User: The target is a YvcK family protein from Chloroflexota, possibly a single domain of it: MLRDNRAPEGVPGYPGAIKAILEADLITAGPGSLFTSVLPNLLVPGIVSALRASPATKVYISNIATEEGETDHFTLDDHLRALEDHVGKGLFEYVLANDNLGVQLPAHMKAEQVAPDSDLGDSYAVVKGNIVDLENPWQHDPHRLAEALMHLYWAAKSRVPQE

The starting nanobody, numbered sequentially along its chain, is: QVQLVETGGGLVQAGGSLRLSCATSGFTLSNSILGWYRQAPGKERELVASISRDYLTLYADSVKGRFTISRDNAKNTISLEMNSLKPDDTAVYYCNIVRPDDPDYNNWGQGTQVTVSS

Modelled complex:
Amino acid sequence: MLRDNRAPEGVPGYPGAIKAILEADLITAGPGSLFTSVLPNLLVPGIVSALRASPATKVYISNIATEEGETDHFTLDDHLRALEDHVGKGLFEYVLANDNLGVQLPAHMKAEQVAPDSDLGDSYAVVKGNIVDLENPWQHDPHRLAEALMHLYWAAKSRVPQE
Amino acid sequence: QVQLVETGGGLVQAGGSLRLSCATSGFTLSNSILGWYRQAPGKERELVASISRDYLTLYADSVKGRFTISRDNAKNTISLEMNSLKPDDTAVYYCNIVRPDDPDYNNWGQGTQVTVSS
């Protein structure tokens, strides 16, 4: 099952969530509030074990901007380390991050752009692209994000050459 | 049928540049996702860069800022401009075409060797 969502929202009840994870083709974590959305869904009992058993392509979507009062001053690596501290390393194969930092956040927001730079490239395939919403630059452009996720899904499926 | 031919590989010194080209035939490029992948000995094939039909590009972190993917739908070619090459870029490079409407459809070229000496 192919899912294209900004967070693991709409996760079915506990047994149904396990089944959906094991049957999925693509699983995404984020975008969304790391500590109030992404992590609580991942920490539901059995979810991490199901994710590790699942053959799906697993992508963590880096937020465009930090969340005031939650992830102030977090880099991409700070988000990933927080994820690893709660659910362990190696859960996601890919990290998808925005590399267009030229689109300014509104002056009234107490948030920072999350730069795509990472020192954790030994643990993740970090992939970068221009996926920010030009009109709402605190979030992803939904069309570009969907295309980027489709790229990653097909890239993962294409790793083994046809003989 | 569909054919993919990579050219442009070779031996180059670190810091140098190469331009890979992938000539395609047997289909229309405009509706395809096009990619360059590489495989070093003993490693799995990995994504280097991809370009969508709407010209959205994705790059592996290790090559961003150094490599540029492009497509020329009129000439049925896909290119990878590689600058500031490092020994770690040594691999066989493959071009690949994927059709979103046929998820099992997968076409690869034979690959071209890139060797970057220190």

Every effect on binding discussed here is a prediction drawn from computed structures, not a measurement.

In the first round, do you think L58F with N106H pushes affinity up or down?

Expert: Far down, by prediction. The binder's Leu58, in CDR2, rests against target Val127, Ala148 and His151, where a strand and a helix meet, while Asn106 in CDR3 has no steady contact. The variant has no reliable pose. Phenylalanine may be too bulky there, but the two substitutions cannot be separated.

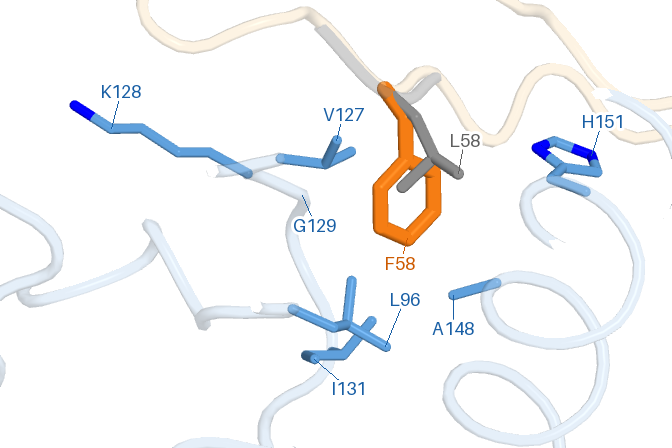
L58F laid onto the earlier pose near target Val127, Ala148 and His151, with the old side chain gray, the new one orange and target residues blue. Here and below, any dashes link polar atoms that lie close in one sampled model; only those that persist from model to model count as bonds in the text.

User: How do D104N and N106L look for binding?

Expert: Poor: predicted binding deteriorates sharply. Neither of these CDR3 residues touches the target consistently beforehand, and the variant cannot be placed with confidence, so the contacts offer no explanation.

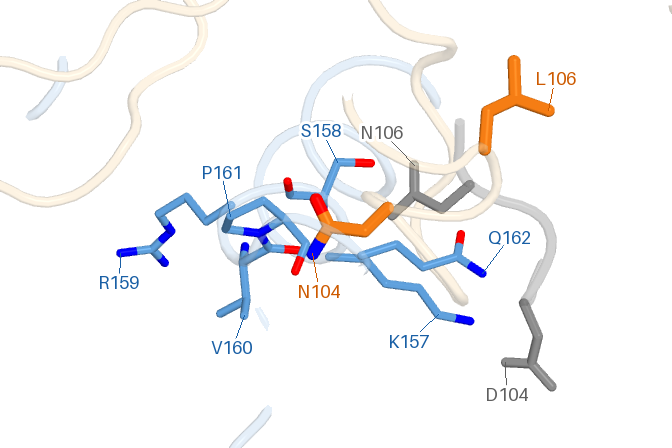
D104N and N106L laid onto the earlier pose, near target Lys157 through Gln162.

User: Can the variant with D54G and L56F out-bind the best design so far?

Expert: No, it is predicted to fall far short. In the binder's CDR2, Asp54 hydrogen-bonds to target His143, and Leu56 lies along the helix at Arg144, Glu147 and Ala148. No dependable pose emerges afterward. Glycine may loosen the loop, or the ring may fit badly against the helix.

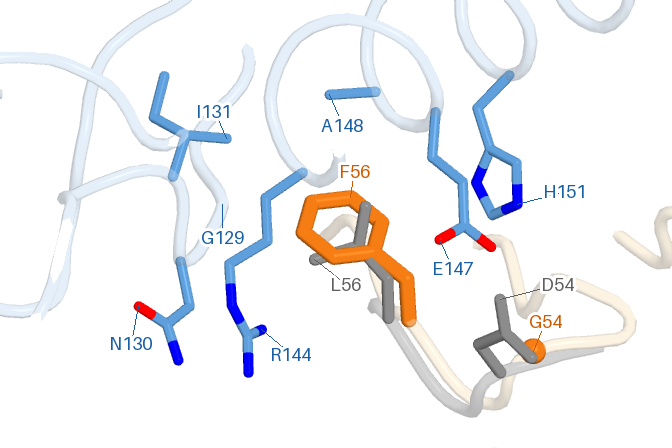
D54G and L56F near target Arg144, Glu147 and Ala148.

User: Classify S50P with D104G as affinity-enhancing, affinity-reducing or neutral.

Expert: Strongly affinity-reducing, as modelled. The binder's Ser50, in CDR2, sits against target His151 and hydrogen-bonds to it. Proline lacks the hydroxyl and could distort the backbone. However, the variant's pose is uncertain, and the loss of Asp104 may also matter.

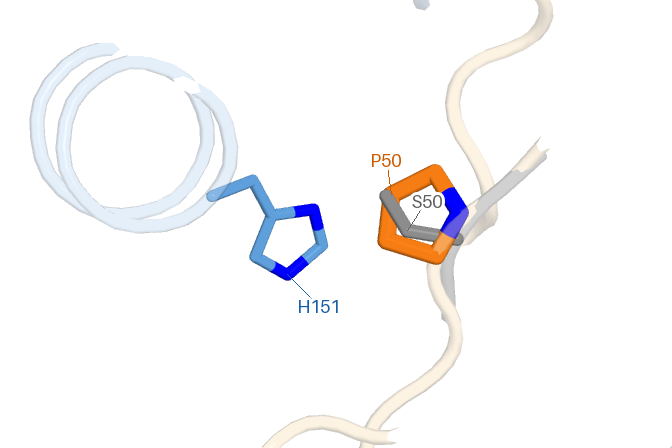
S50P laid onto the earlier pose beside target His151.

User: Is the variant with L56R and D104L worse at binding than the best design so far?

Expert: Yes, it is predicted to be much worse, with no convincing pose. Replacing the binder's Leu56 with arginine puts a positive charge near target Arg144, though also near Glu147. This is another setback involving Asp104, which might support the shape of CDR3, but it is never changed alone. The starting design remains the best so far.

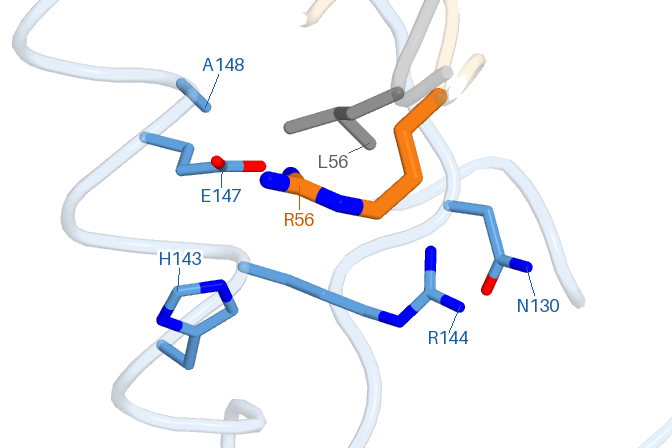
L56R laid onto the earlier pose near target Arg144, Glu147 and Ala148.

User: Tighter or looser binding after R53K and D54S?

Expert: Tighter, the prediction says. The binder's Asp54 bonds to target His143 but sits close to Glu147, another negative charge. Ser54 is neutral and hydrogen-bonds to Glu147 instead. At neighboring position 53, arginine has no steady contact and lysine only grazes Glu147. Trading repulsion for a hydrogen bond is the likely benefit, although neither substitution is tested alone. Both carry forward.

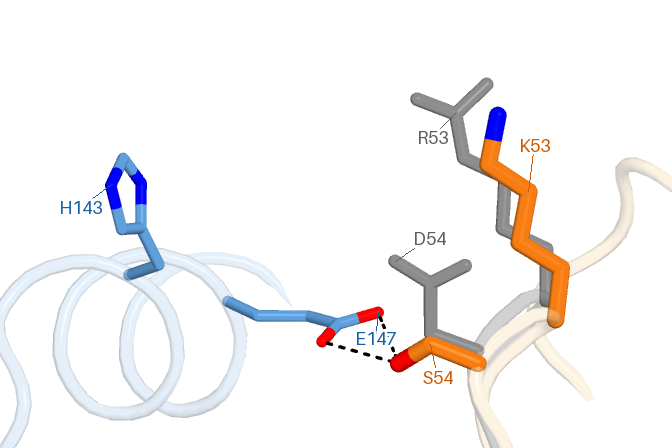
R53K and D54S near target His143 and Glu147.

User: I'd welcome your opinion on whether S52L with Y55G moves affinity up or down.

Expert: Up, in the model. The binder's Leu52 gives up serine's hydrogen bond to target Glu147 but still packs against Glu147 and His151, now with a larger nonpolar side chain. Position 55 has no steady contact as either tyrosine or glycine.

The backbones of binder Lys53 and Ser54 gain hydrogen bonds to Glu147, while Leu56 leaves Glu147 and Ala148, and framework Leu47 leaves Ala155. CDR2 seems to reseat around the glutamate, perhaps helped by glycine's flexibility. Both substitutions are kept.

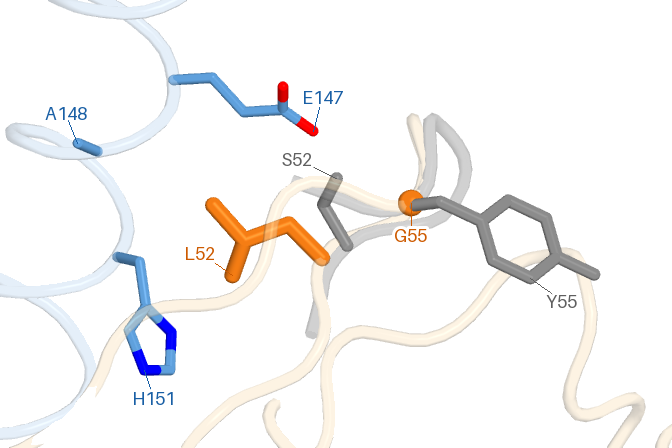
S52L and Y55G near target Glu147, Ala148 and His151.

User: How does I33S look for binding?

Expert: Promising: predicted binding improves. In the binder's CDR1, Ile33 presses on target His151, whereas serine only brushes it. In CDR3, Val98 gains contact with His151 and Ala155, and Arg99 replaces Pro103 against target Trp154. The smaller side chain may let CDR3 settle against the helix. Ser33 joins the best design so far.

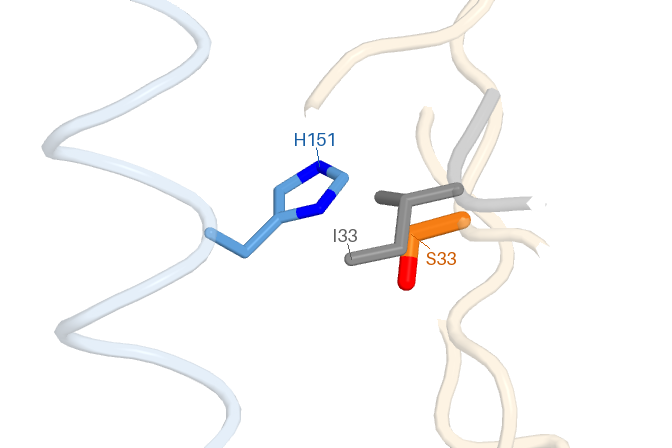
I33S beside target His151.

User: Can the L52Y variant out-bind the best design so far?

Expert: No, it falls well short in the prediction. The binder's Leu52 fits against target Glu147 and His151, and with tyrosine no trustworthy pose is found. A long, rigid aromatic side chain probably overfills this spot.

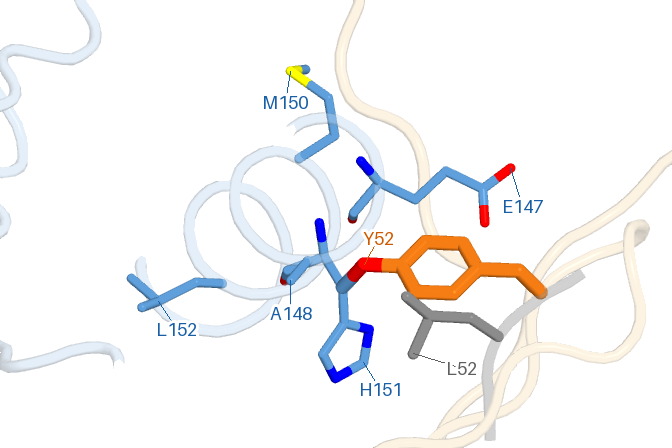
L52Y near target Glu147, Met150 and His151.

User: Would you class L29I as affinity-enhancing, affinity-reducing or neutral?

Expert: Neutral, as computed. Position 29 in the binder's CDR1 makes no lasting target contact with either of these similar side chains. Binder Pro103 regains its contact with target Trp154, to no evident benefit, and Leu29 stays.

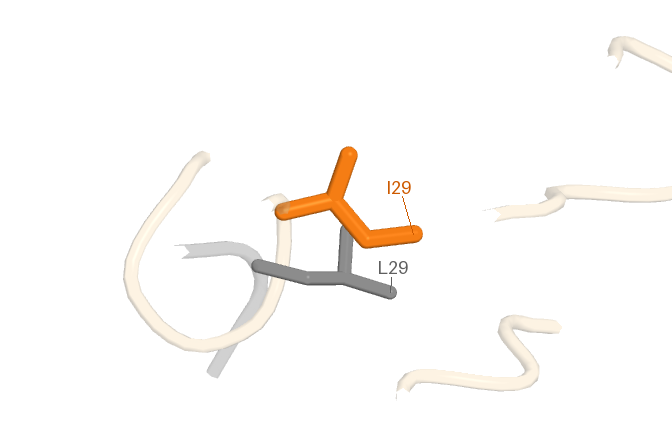
L29I, with no target residue close enough to be drawn.

User: Is the variant with S54T and L56I a worse binder than the best design so far?

Expert: Yes, far worse by prediction. The binder's Thr54 still hydrogen-bonds to target Glu147 and also packs against it, but the backbone bonds from positions 53 and 54 disappear. Ile56 keeps leucine's contact with target Arg144 and loses Asn130. Both new side chains branch next to the backbone, so either might disturb the loop's fit despite looking conservative.

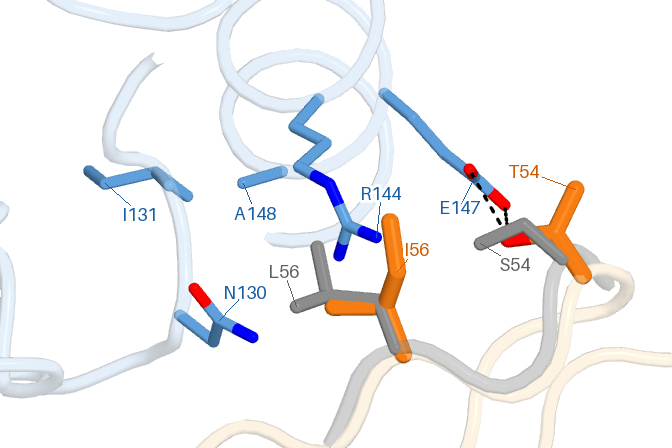
S54T and L56I near target Asn130, Arg144 and Glu147.

User: Tighter or looser after Y59W and N106G?

Expert: Neither, really, in the model. The binder's position 59, in CDR2, pairs backbone to backbone with Lys128 on the target strand, which tryptophan does just as tyrosine does. Gly106 loses only asparagine's glancing contacts with target Val160 and Gln162, and binder Pro100 replaces Arg99 against Trp154. Neither substitution is kept.

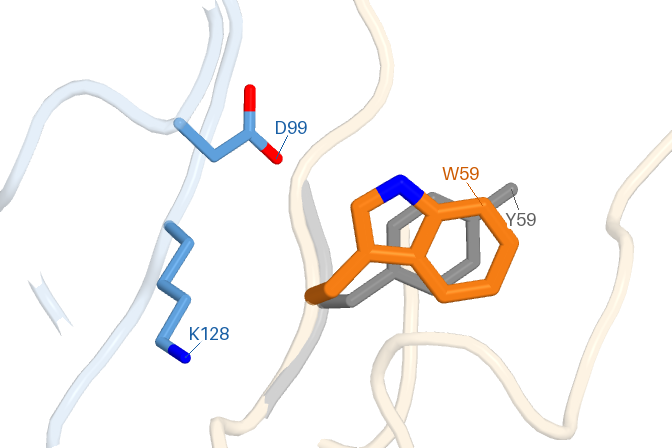
Y59W near target Asp99 and Lys128.

User: What is your view of S54F with Y59W: does affinity go up or down?

Expert: Down, according to the prediction. The binder's Trp59 again keeps the backbone bond to target Lys128. Phe54 leans on target Glu147 but loses both the side-chain and backbone hydrogen bonds that serine makes to it. Since Trp59 is tolerated in the previous round, Phe54 is the likelier cause.

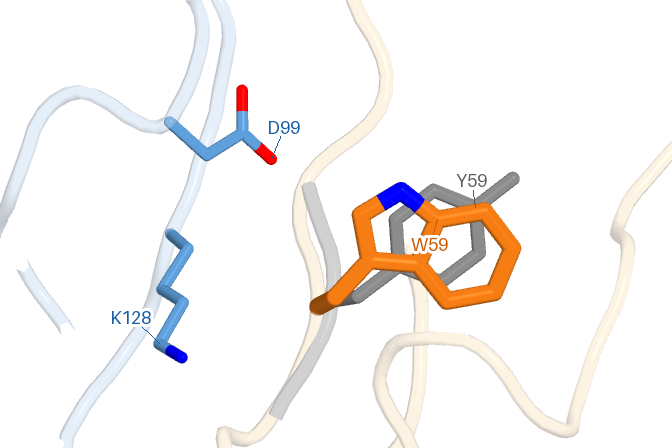
Y59W beside target Asp99 and Lys128.

User: How does D102P look for binding?

Expert: Promising, with better predicted binding. Position 102 in the binder's CDR3 has no steady target contact before or after, so the effect appears indirect. Binder Tyr105 now lies against target Trp154 and Lys157, and Leu47 reaches Val127. Meanwhile Val98 lets go of His151 and Ala155, and Arg99 of Trp154. Proline may stiffen the loop in a shape that presents Tyr105 to the helix. It carries forward.

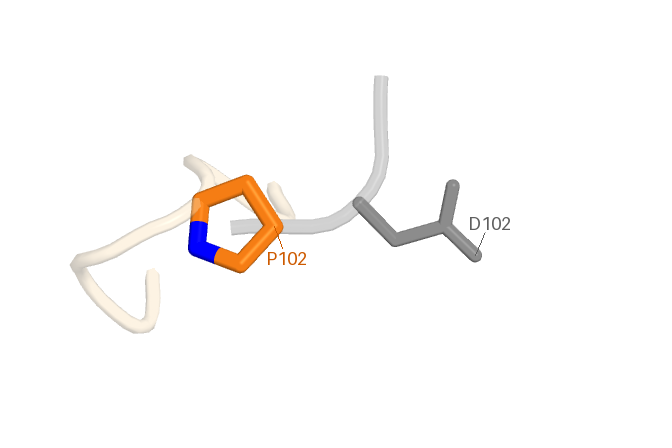
D102P with the old binder laid onto the new pose and no target residue close enough to be drawn.

User: Can L56Q with N106R out-bind the best design so far?

Expert: No, the predictions are about level. The binder's Gln56 keeps leucine's contact with target Arg144 and swaps those with Asn130 and Ile131 for hydrogen bonds to Glu147 and the Arg144 backbone. Arg106 touches target Gln162 but loses asparagine's bond to the Arg159 backbone, and binder Leu47 leaves Val127. Gains and losses may cancel, and the pair is not retained.

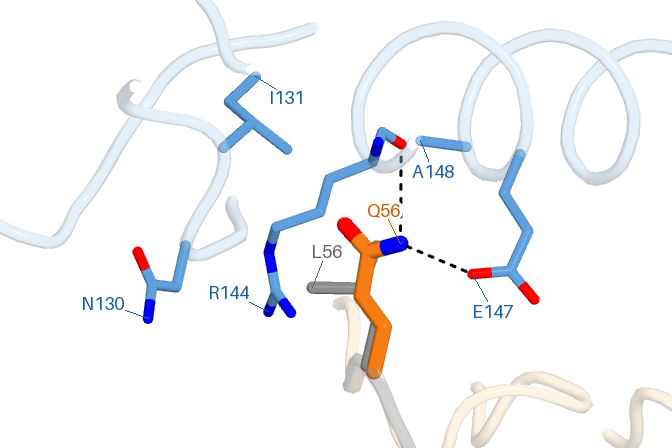
L56Q near target Asn130, Ile131, Arg144 and Glu147.

User: Classify L52N as affinity-enhancing, affinity-reducing or neutral.

Expert: Affinity-reducing, by a large predicted margin. The binder's Asn52 still touches target His151 but loses leucine's contact with Glu147, and the backbone bonds from Lys53 and Ser54 to Glu147 vanish too. Binder Leu56 shifts from Ile131 back to Glu147 and Ala148, and Leu47 returns to Ala155. This largely undoes the earlier reseating of CDR2, suggesting that leucine's nonpolar shape holds it in place.

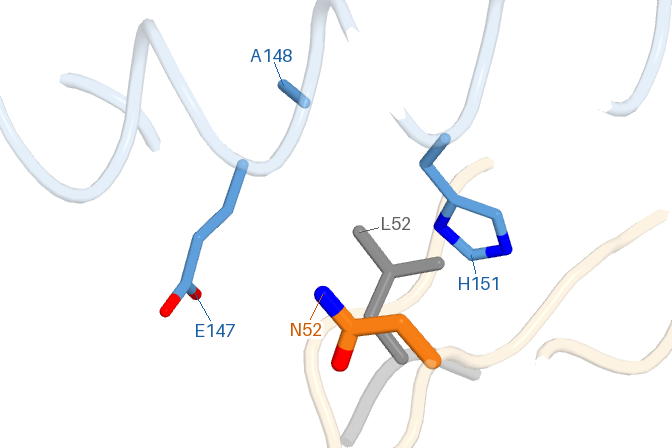
L52N near target Glu147, Ala148 and His151.

User: Which design comes out best overall?

Expert: The one carrying I33S, S52L, R53K, D54S, Y55G and D102P. It has a confidently modelled interface and is predicted to bind far better than the start: QVQLVETGGGLVQAGGSLRLSCATSGFTLSNSSLGWYRQAPGKERELVASILKSGLTLYADSVKGRFTISRDNAKNTISLEMNSLKPDDTAVYYCNIVRPDPPDYNNWGQGTQVTVSS

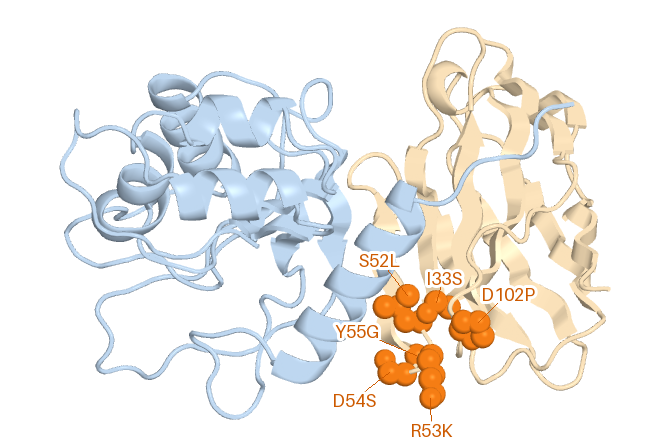
The final complex, with the target pale blue, the binder pale orange and side chains that differ from the start as orange spheres.

User: What does this target want from a binder?

Expert: The predictions favor a CDR2 fitted closely to the target helix at Glu147 and His151. That means leucine at binder position 52, a small neutral hydrogen-bond donor at 54, and backbone at 53 and 54 free to bond to Glu147, with Gly55 possibly helping. Ser50 bonds to His151, and nearby position 33 does better with serine than isoleucine. Leu56 and Leu58 supply nonpolar packing, though Gln56 appears tolerable.

Along the target strand, binder positions 59 and 61 pair through their backbones with Lys128 and Val126, and 59 seems to accept either tyrosine or tryptophan. Framework Asp61 and Lys64 form salt bridges with target Lys128 and Asp99, respectively. At the helix's far end, the models favor binder Pro102, with Val98, Pro103 and Tyr105 against target Trp154. Binder Tyr37 meets Ala155, while Arg45, Asn106 and Trp108 engage the following target loop. Several of these contacts are never varied, so their importance is inferred.

The predictions argue against tyrosine or asparagine at binder position 52. Less certainly, since the evidence comes from paired substitutions, they discourage an acidic or aromatic residue at 54, branching next to the backbone at 54 or 56, rings at 56 or 58, arginine at 56, proline at 50 and replacing Asp104.